Tuning a nanobody against a Gp49-like protein

The site on this phage-derived Gp49-like protein from Bacteroidota sets a strand beside a helix and mixes aromatic and aliphatic side chains with charged and polar ones. A binder has to cover the greasy surface without stranding polar groups away from water. All structures and outcomes here are computed rather than measured, with each effect judged by comparing predicted interfaces.

Target sequence: MNESSDVRKVIIFGEHFWEFYNAQTPKIKERINWTIKLIKTVERVPTKYLKNITGTTLYEMRMISGTNIYRIFCFFDKGKLVVVLNGFQKKSQKTPKNEIKLAEKLQKQYYDEQN

Starting nanobody: QVQLQESGGGLVQAGGSLRLSCAASGNISNIVYMGWYRQAPGKERELVASITSRGRTNYADSVKGRFTISRDNAKNTVYLQMNSLKPEDTAVYYCAAIEARRYSRNTYELPITTYWGQGTQVTVSS

Predicted structure:
């Protein structure tokens, strides 16, 4: 039996998330950790924290600290396994197209390597 | 356990260069990231440069073009070459390594373990 409250497992694929995570302040790391715990323990995660990217199988974890906006891209493998791919801070009004492309590339690499 | 030993700090005049070394020992097979951080008096510790096990590098904006991180896998040692040093680079420099438990091929579990060196002082005089 996993922890009595866990409904999902969260794993990290590759190295891009580590680069992002380790560059963050302790406050932001705590926010990321809290959001991950929410995903692990809450059956229905509010869209405030986790939302599908329309037209894709990708999801974004959503975090705000003051005026700073953070996004972490992930996807679900077989329902209960969440695979984290990359993260970034939004520094402008535009969503970085290169981060979405990176997430899609990483997702494909994940499936290619797990098979 | 992982041990990190920094060396190479010191006093240098502005415009000069230093090369920091961080030798890793112990059970290092699960290290996925190494980096240099610095802490000036009265400030929080900040990332300066990092390198992943596959060789991906990242730099703070304040040091881009002046600092270079590299790794010698045979020696399990990470280097920070610091050129064109400025007084504002004065700080204690810390090596860090991130250990993550492998879940499967190129995937890792949370939580992680962070190891820190003891720090090495870099002082840049005008």
């Amino acid at each position: 039996m996993n922890e009595s409250s866990d409904v999902r497992k969260v794993i990290i694929f590759g190295e891009h998330f580590w680069e992002f995570y380790n560059a963050q302040t302790p406050k932001i790391k705590e926010r990321i950790n809290w959001t991950i715990k929410l995903i692990k323990t809450v059956e229905r995660v509010p869209t405030k924290y986790l939302k599908n990217i329309t037209g894709t199988t990708l999801y974004e974890m959503r975090m705000i600290s003051g005026t700073n906006i953070y996004r972490i891209f992930c996807f679900f493998d077989k329902g209960k396994l969440v695979v984290v791919l990359n993260g970034f801070q939004k520094k402008s009004q535009k969503t970085p197209k290169n981060e979405i492309k990176l997430a899609e590339k990483l997702q494909k690499q994940y499936y290619d390597e797990q098979n | 356990q992982v041990q990190l030993q920094e060396s190479g700090g010191g006093l240098v005049q502005a415009g000069g260069s230093l090369r920091l070394s961080c030798a890793a020992s112990g059970n290092i097979s699960n290290i996925v990231y190494m980096g240099w951080y610095r802490q000036a008096p009265g400030k929080e510790r900040e990332l300066v440069a990092s390198i992943t096990s596959r060789g991906r590098t990242n730099y703070a904006d304040s040091v881009k073009g002046r600092f270079t991180i590299s790794r010698d896998n045979a020696k399990n040692t990470v280097y920070l070459q610091m050129n064109s040093l400025k007084p504002e680079d004065t700080a204690v420099y810390y090596c860090a390594a991130i250990e993550a438990r492998r879940y499967s091929r190129n995937t890792y579990e949370l939580p992680i373990t962070t190891y820190w060196g003891q720090g090495t002082q870099v002082t840049v005089s005008s």

Numbering runs sequentially along each chain and follows no antibody scheme. Every mutation is in the binder and is made on the baseline, the best design so far.

Design 1 is p.Arg105Pro + p.Asn106Gln, in CDR3. The backbone of Arg105 hydrogen-bonds to target Gln114, while Asn106 rests on target Phe13 and bonds backbone to backbone with target Gly14. Predicted binding after the pair is about the same, and the baseline stays. Pro105 has no lasting contact, and Gln106 keeps the old ones while reaching target Glu113. The bond to target Gln114 may be dispensable, or its loss offset by the new contacts.

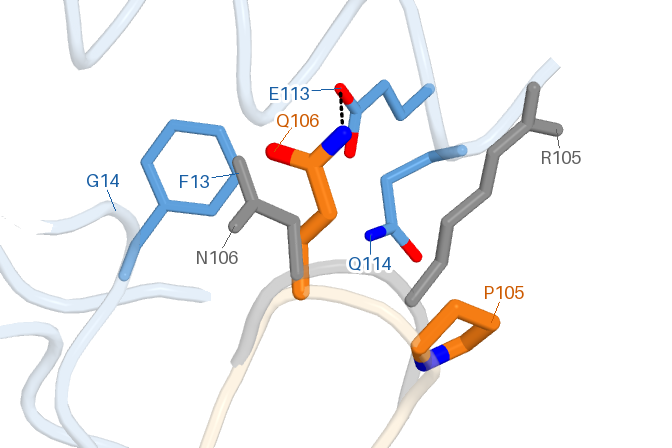
The site of p.Arg105Pro + p.Asn106Gln, old side chains in gray and new in orange, with target Phe13, Gly14, Glu113 and Gln114 in blue. In every panel, a dashed line is a polar contact in that particular model; the discussion ignores those that don't recur across predictions.

Design 2 is p.Tyr33His, in CDR1, where the tyrosine lies against target Asn22. Introducing it raises predicted affinity, and His33 joins the baseline. The histidine touches target Trp18 as well as Asn22, and binder Tyr37 gains a hydrogen bond to target Lys29. A compact polar ring plausibly fits better beside an indole and an amide than the longer phenol does.

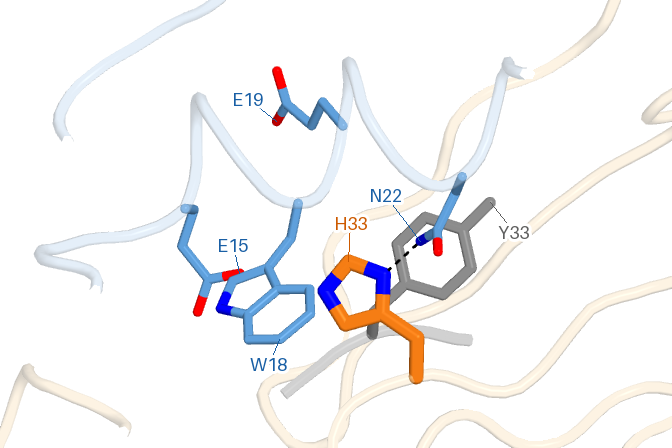
The site of p.Tyr33His, with target Glu15, Trp18, Glu19 and Asn22.

Design 3 is p.Tyr103Arg, in CDR3, where the ring leans on Lys9 and Ile11 of the target strand. The bottom line is improved predicted binding, so Arg103 is carried forward with His33. The arginine keeps the contact with target Ile11, and binder Tyr108 now packs against target Ile12. Yet the new positive charge sits close to target Lys9, which should repel it. The contacts do not readily explain the gain.

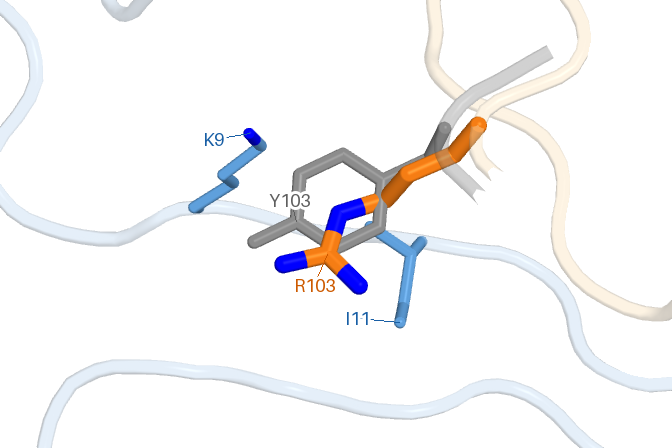
The site of p.Tyr103Arg, with target Lys9 and Ile11.

Design 4 is p.Ala100Leu, at a CDR3 alanine that meets target Trp18. The variant shows greatly reduced binding in the prediction and is dropped. Leu100 reaches target Ile12 as well as Trp18, but binder Ile98 comes off that tryptophan and binder Tyr108 stops packing against that isoleucine. The larger side chain probably crowds its neighbours out of a space that a methyl group already fills.

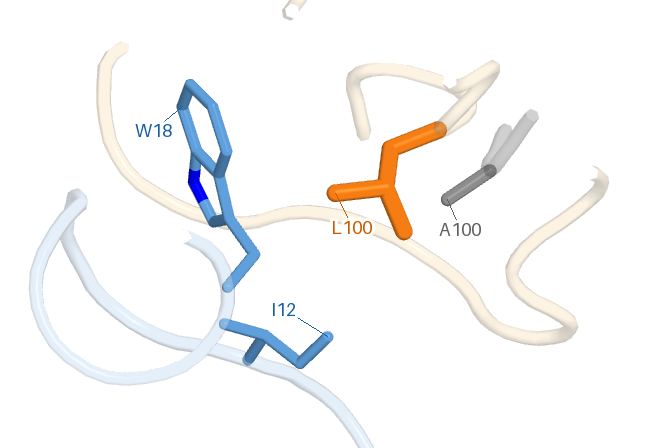
The site of p.Ala100Leu, with target Ile12 and Trp18.

Design 5 is p.Arg54Gly, in CDR2, where the baseline arginine only grazes target Glu15. Modelled binding after the mutation is essentially the same, and the baseline holds. Gly54 makes no persistent contact. The arginine seems to contribute little, as is common for an exposed charge that is loosely paired.

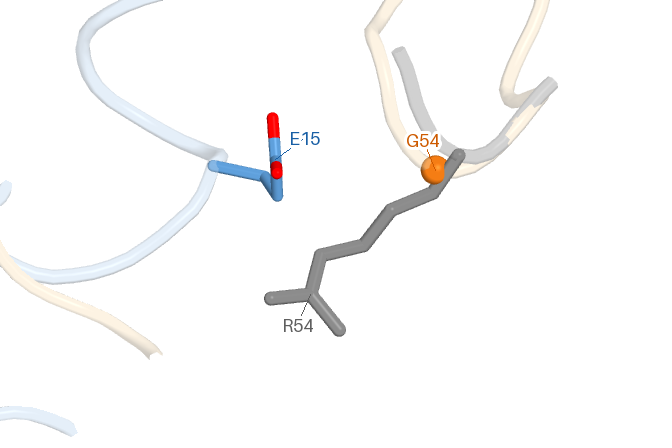
The site of p.Arg54Gly, with target Glu15.

Design 6 is p.Leu110Lys, at a CDR3 leucine nestled among target Val10, Ile12 and Ile36. Introducing it sharply lowers predicted affinity, so the leucine stays. Lys110 still touches target Ile36 but leaves the two strand residues and lies against target Lys40. The likely cost is lost hydrophobic packing, perhaps compounded by bringing like charges together.

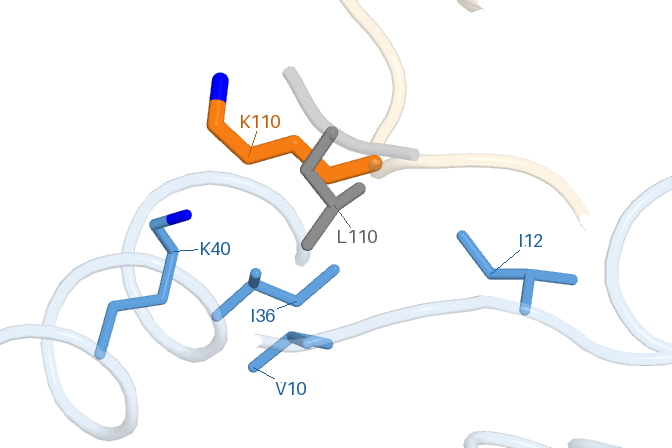
The site of p.Leu110Lys, with target Val10, Ile12, Ile36 and Lys40.

Design 7 is p.Asn106Tyr + p.Thr107Met. In this baseline Asn106 contacts target Phe13 and Gly14 and hydrogen-bonds to target Glu113, while Thr107 sits on target Ile11 and Phe13. The bottom line is that computed binding is about unaffected, and neither mutation is kept. Tyr106 preserves the backbone bond to target Gly14 and Met107 extends to target Tyr110, but binder Arg103 and Glu109 lose packing on the strand. Gains and losses may cancel.

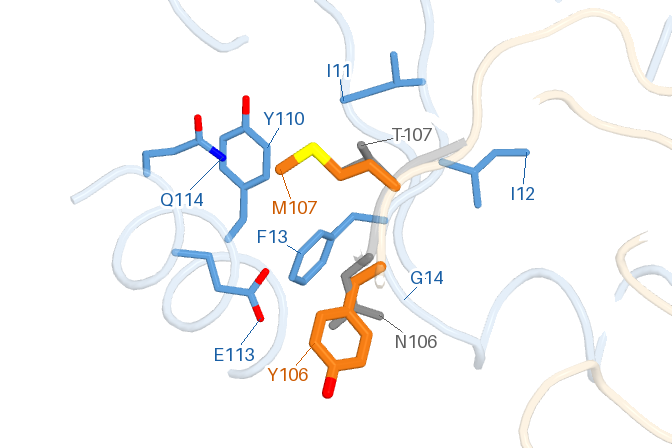
The site of p.Asn106Tyr + p.Thr107Met, with target Ile11, Phe13, Gly14, Tyr110 and Glu113.

Design 8 is p.Tyr108Leu + p.Ile112Glu, both in CDR3. Tyr108 pairs its backbone with target Ile12, covers target Ile12 and Trp18, and hydrogen-bonds to target Glu15. Ile112 fits among target Ile12, Phe17, Trp18 and Tyr21. The variant shows far weaker predicted binding and is set aside. Its placement on the target is too uncertain to read contacts from. Burying a carboxylate among those rings would be expected to cost a lot, but that effect cannot be separated from the loss of the tyrosine.

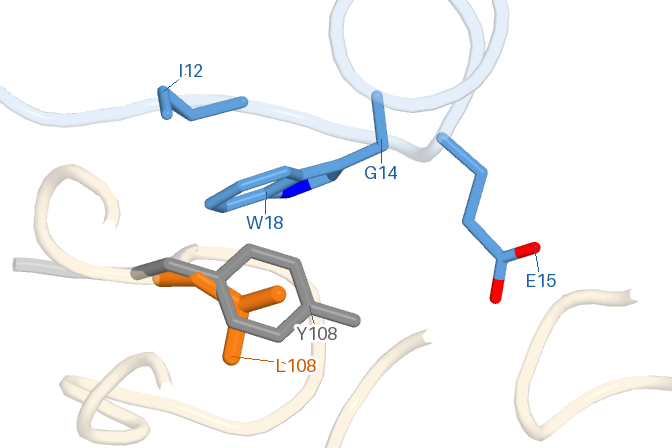
The site of p.Tyr108Leu, with target Ile12, Gly14, Glu15 and Trp18.

Design 9 is p.Asn58Arg, in CDR2, where the asparagine just brushes target Glu19. Binding after the mutation is predicted to be about the same, leaving the baseline in place. Arg58 does form a salt bridge with target Glu19. Its attraction may merely repay the cost of shedding water and ordering a long side chain.

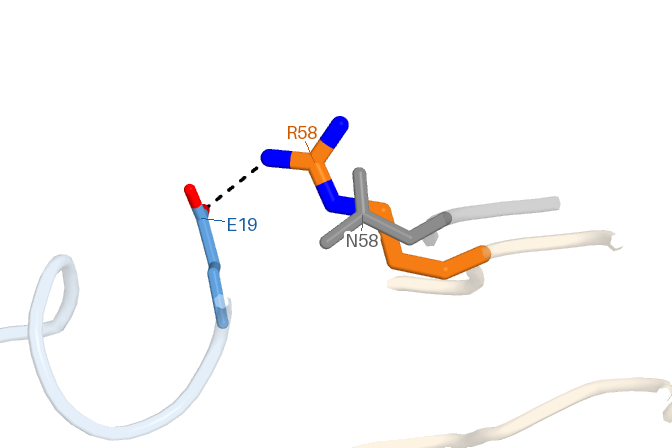
The site of p.Asn58Arg, with target Glu19.

Design 10 is p.Val32Phe + p.Tyr108Ile. Val32 in CDR1 and Tyr108 both touch target Trp18, and the tyrosine also engages target Ile12 and Glu15. Introducing the pair greatly lowers modelled affinity, and the baseline is retained. Phe32 still meets target Trp18, but Ile108 keeps only its backbone bond, and binder Ala100 loses the tryptophan too. Disrupted packing around that indole is a likely cause, with either mutation or both responsible.

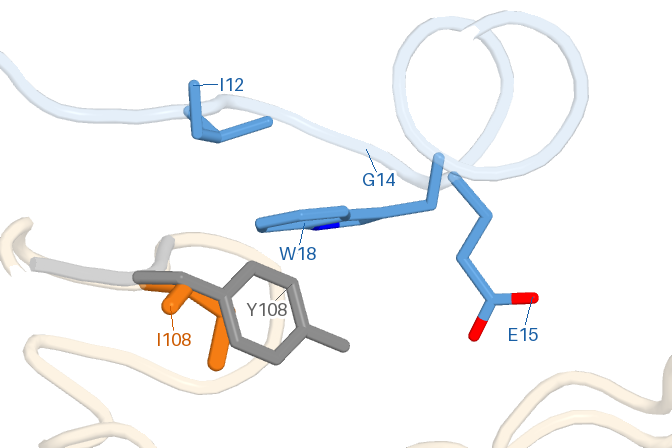
The site of p.Tyr108Ile, with target Ile12, Gly14, Glu15 and Trp18.

Design 11 is p.Asn58Val + p.Tyr108Ile, replacing the same tyrosine along with the asparagine that skims target Glu19. The bottom line is poorer predicted binding, and the pair is not kept. Val58 rests against target Glu19. Ile108 holds its backbone bond and touches target Trp18, but lacks the packing on target Ile12 and the bond to target Glu15. Binder Val32 and Ala100 both leave the tryptophan. The missing tyrosine is the likelier cause, though it is not isolated.

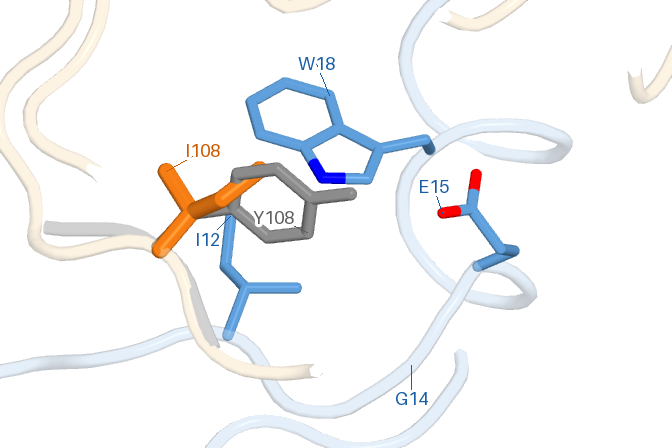
The site of p.Tyr108Ile in design 11, with target Ile12, Gly14, Glu15 and Trp18.

Design 12 is p.Thr107Phe, at the threonine lying over target Ile11 and Phe13. The variant shows essentially unchanged binding in the prediction, so Thr107 remains. Phe107 keeps both contacts and adds target Tyr110, while binder Arg103 slips off target Ile11. As with methionine here, extra bulk seems to find room without earning a net benefit.

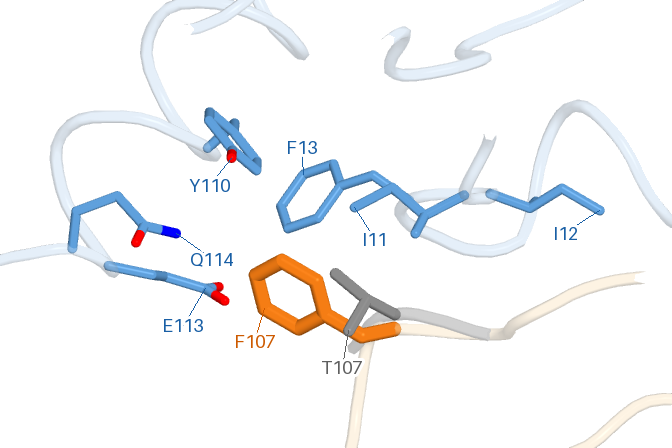
The site of p.Thr107Phe, with target Ile11, Ile12, Phe13, Tyr110, Glu113 and Gln114.

Design 13 is p.Asn106Ser + p.Tyr108Leu. Asn106 engages target Phe13, Gly14 and Glu113, and Tyr108 spans target Ile12, Glu15 and Trp18. Computed binding after the pair is much weaker, and the baseline stands. Ser106 reproduces the asparagine's contacts. Leu108 keeps the backbone bond and touches target Trp18, but gives up the tyrosine's other interactions, and binder Val32 and Ala100 again lose the tryptophan. This suggests that a branched aliphatic side chain cannot stand in for the flat phenol.

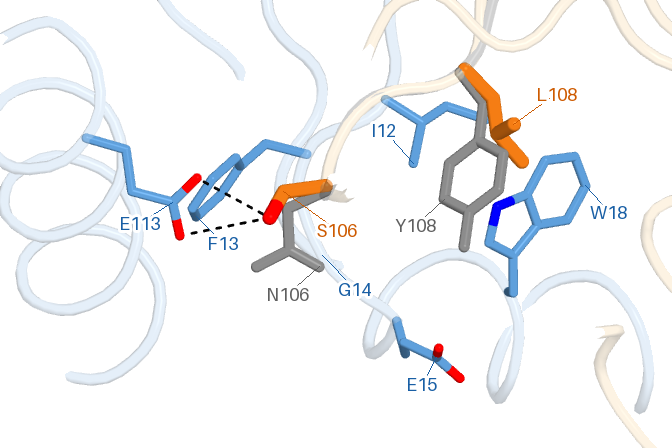
The site of p.Asn106Ser + p.Tyr108Leu, with target Ile12, Phe13, Gly14, Glu15, Trp18 and Glu113.

Design 14 is p.Asn106Gly, removing the side chain that meets target Phe13 and Glu113. Introducing it keeps predicted affinity about level, and the baseline is unchanged. Gly106 retains just the backbone bond to target Gly14, while the backbone of binder Arg105 picks up target Gln114. Every residue tried at binder position 106 preserves the Gly14 bond, so the main chain probably matters more here than the side chain.

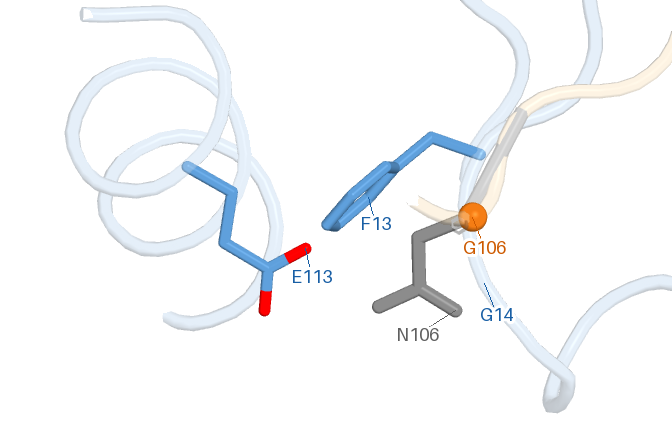
The site of p.Asn106Gly, with target Phe13, Gly14 and Glu113.

Design 15 is p.Thr52Tyr + p.Ile98Thr. Thr52 in CDR2 makes only glancing contact with target Glu15, and Ile98 in CDR3 lies against target Trp18 and Tyr21. The bottom line is improved predicted binding, and both mutations enter the baseline. Tyr52 packs against target Trp18 and hydrogen-bonds to its backbone, Thr98 also touches that residue, and both hydrogen-bond to target Asn22. Binder His33 loses its contact with the tryptophan. The pair plausibly satisfies the amide while keeping the indole covered, but neither mutation can be credited alone.

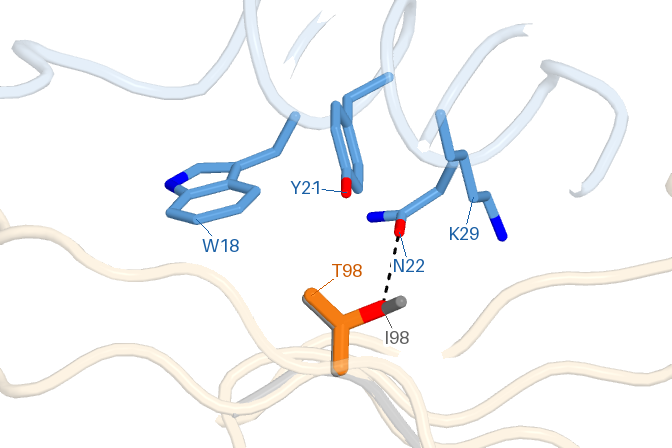
The site of p.Ile98Thr, with target Trp18, Tyr21, Asn22 and Lys29.

Design 16 is p.His33Leu + p.Asn106Tyr. His33 now rests on target Asn22, and Asn106 contacts target Phe13 and Gly14. The variant shows greatly reduced modelled binding and is dropped. Both new residues keep those contacts, and Tyr106 adds target Glu113. However, binder Tyr52 and Thr98 lose their hydrogen bonds to target Asn22, although binder Ser50 gains one. Since Tyr106 is tolerated in design 7, suspicion falls on Leu33 for upsetting the polar network, though no design tests it alone.

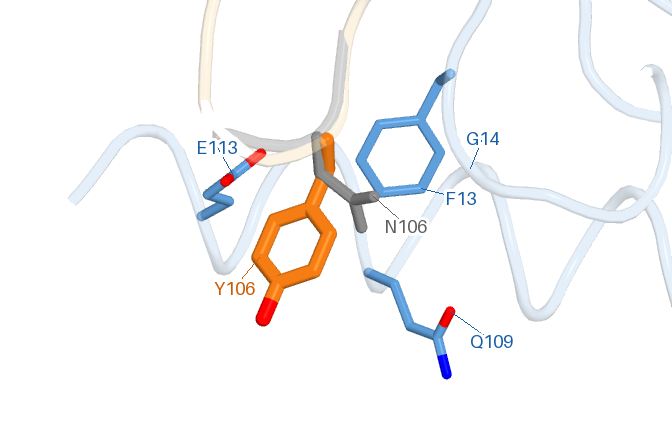
The site of p.Asn106Tyr, with target Phe13, Gly14, Gln109 and Glu113.

The best overall is design 15, carrying p.Tyr33His + p.Thr52Tyr + p.Ile98Thr + p.Tyr103Arg. Its predicted binding is far better than that of the starting nanobody, and its interface is modelled with confidence.

Final sequence: QVQLQESGGGLVQAGGSLRLSCAASGNISNIVHMGWYRQAPGKERELVASIYSRGRTNYADSVKGRFTISRDNAKNTVYLQMNSLKPEDTAVYYCAATEARRRSRNTYELPITTYWGQGTQVTVSS

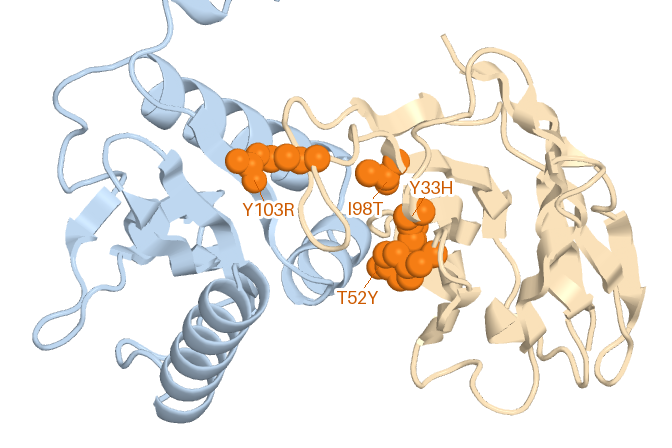
The whole final complex, with the target in pale blue, the binder in pale orange and the side chains that differ from the start as orange spheres.

The predictions favor a binder that lays its CDR3 backbone along target Ile12 and Gly14 and surrounds target Trp18 and Asn22. On the binder's hydrophobic side, that means a small residue at 100, leucine at 110 and, judging from paired mutations, tyrosine at 108 and a nonpolar residue at 112. Around target Asn22 they favor side chains able to hydrogen-bond: binder His33, and Tyr52 together with Thr98. Arginine is preferred to tyrosine at binder position 103, for unclear reasons.

Binder positions 54, 58, 105, 106 and 107 appear permissive, and an added salt bridge or extra packing among them brings no clear predicted gain. The changes to avoid are bulk at 100, charge at 110 and probably 112, and aliphatic replacements for the rings at 108 and, less certainly, 33.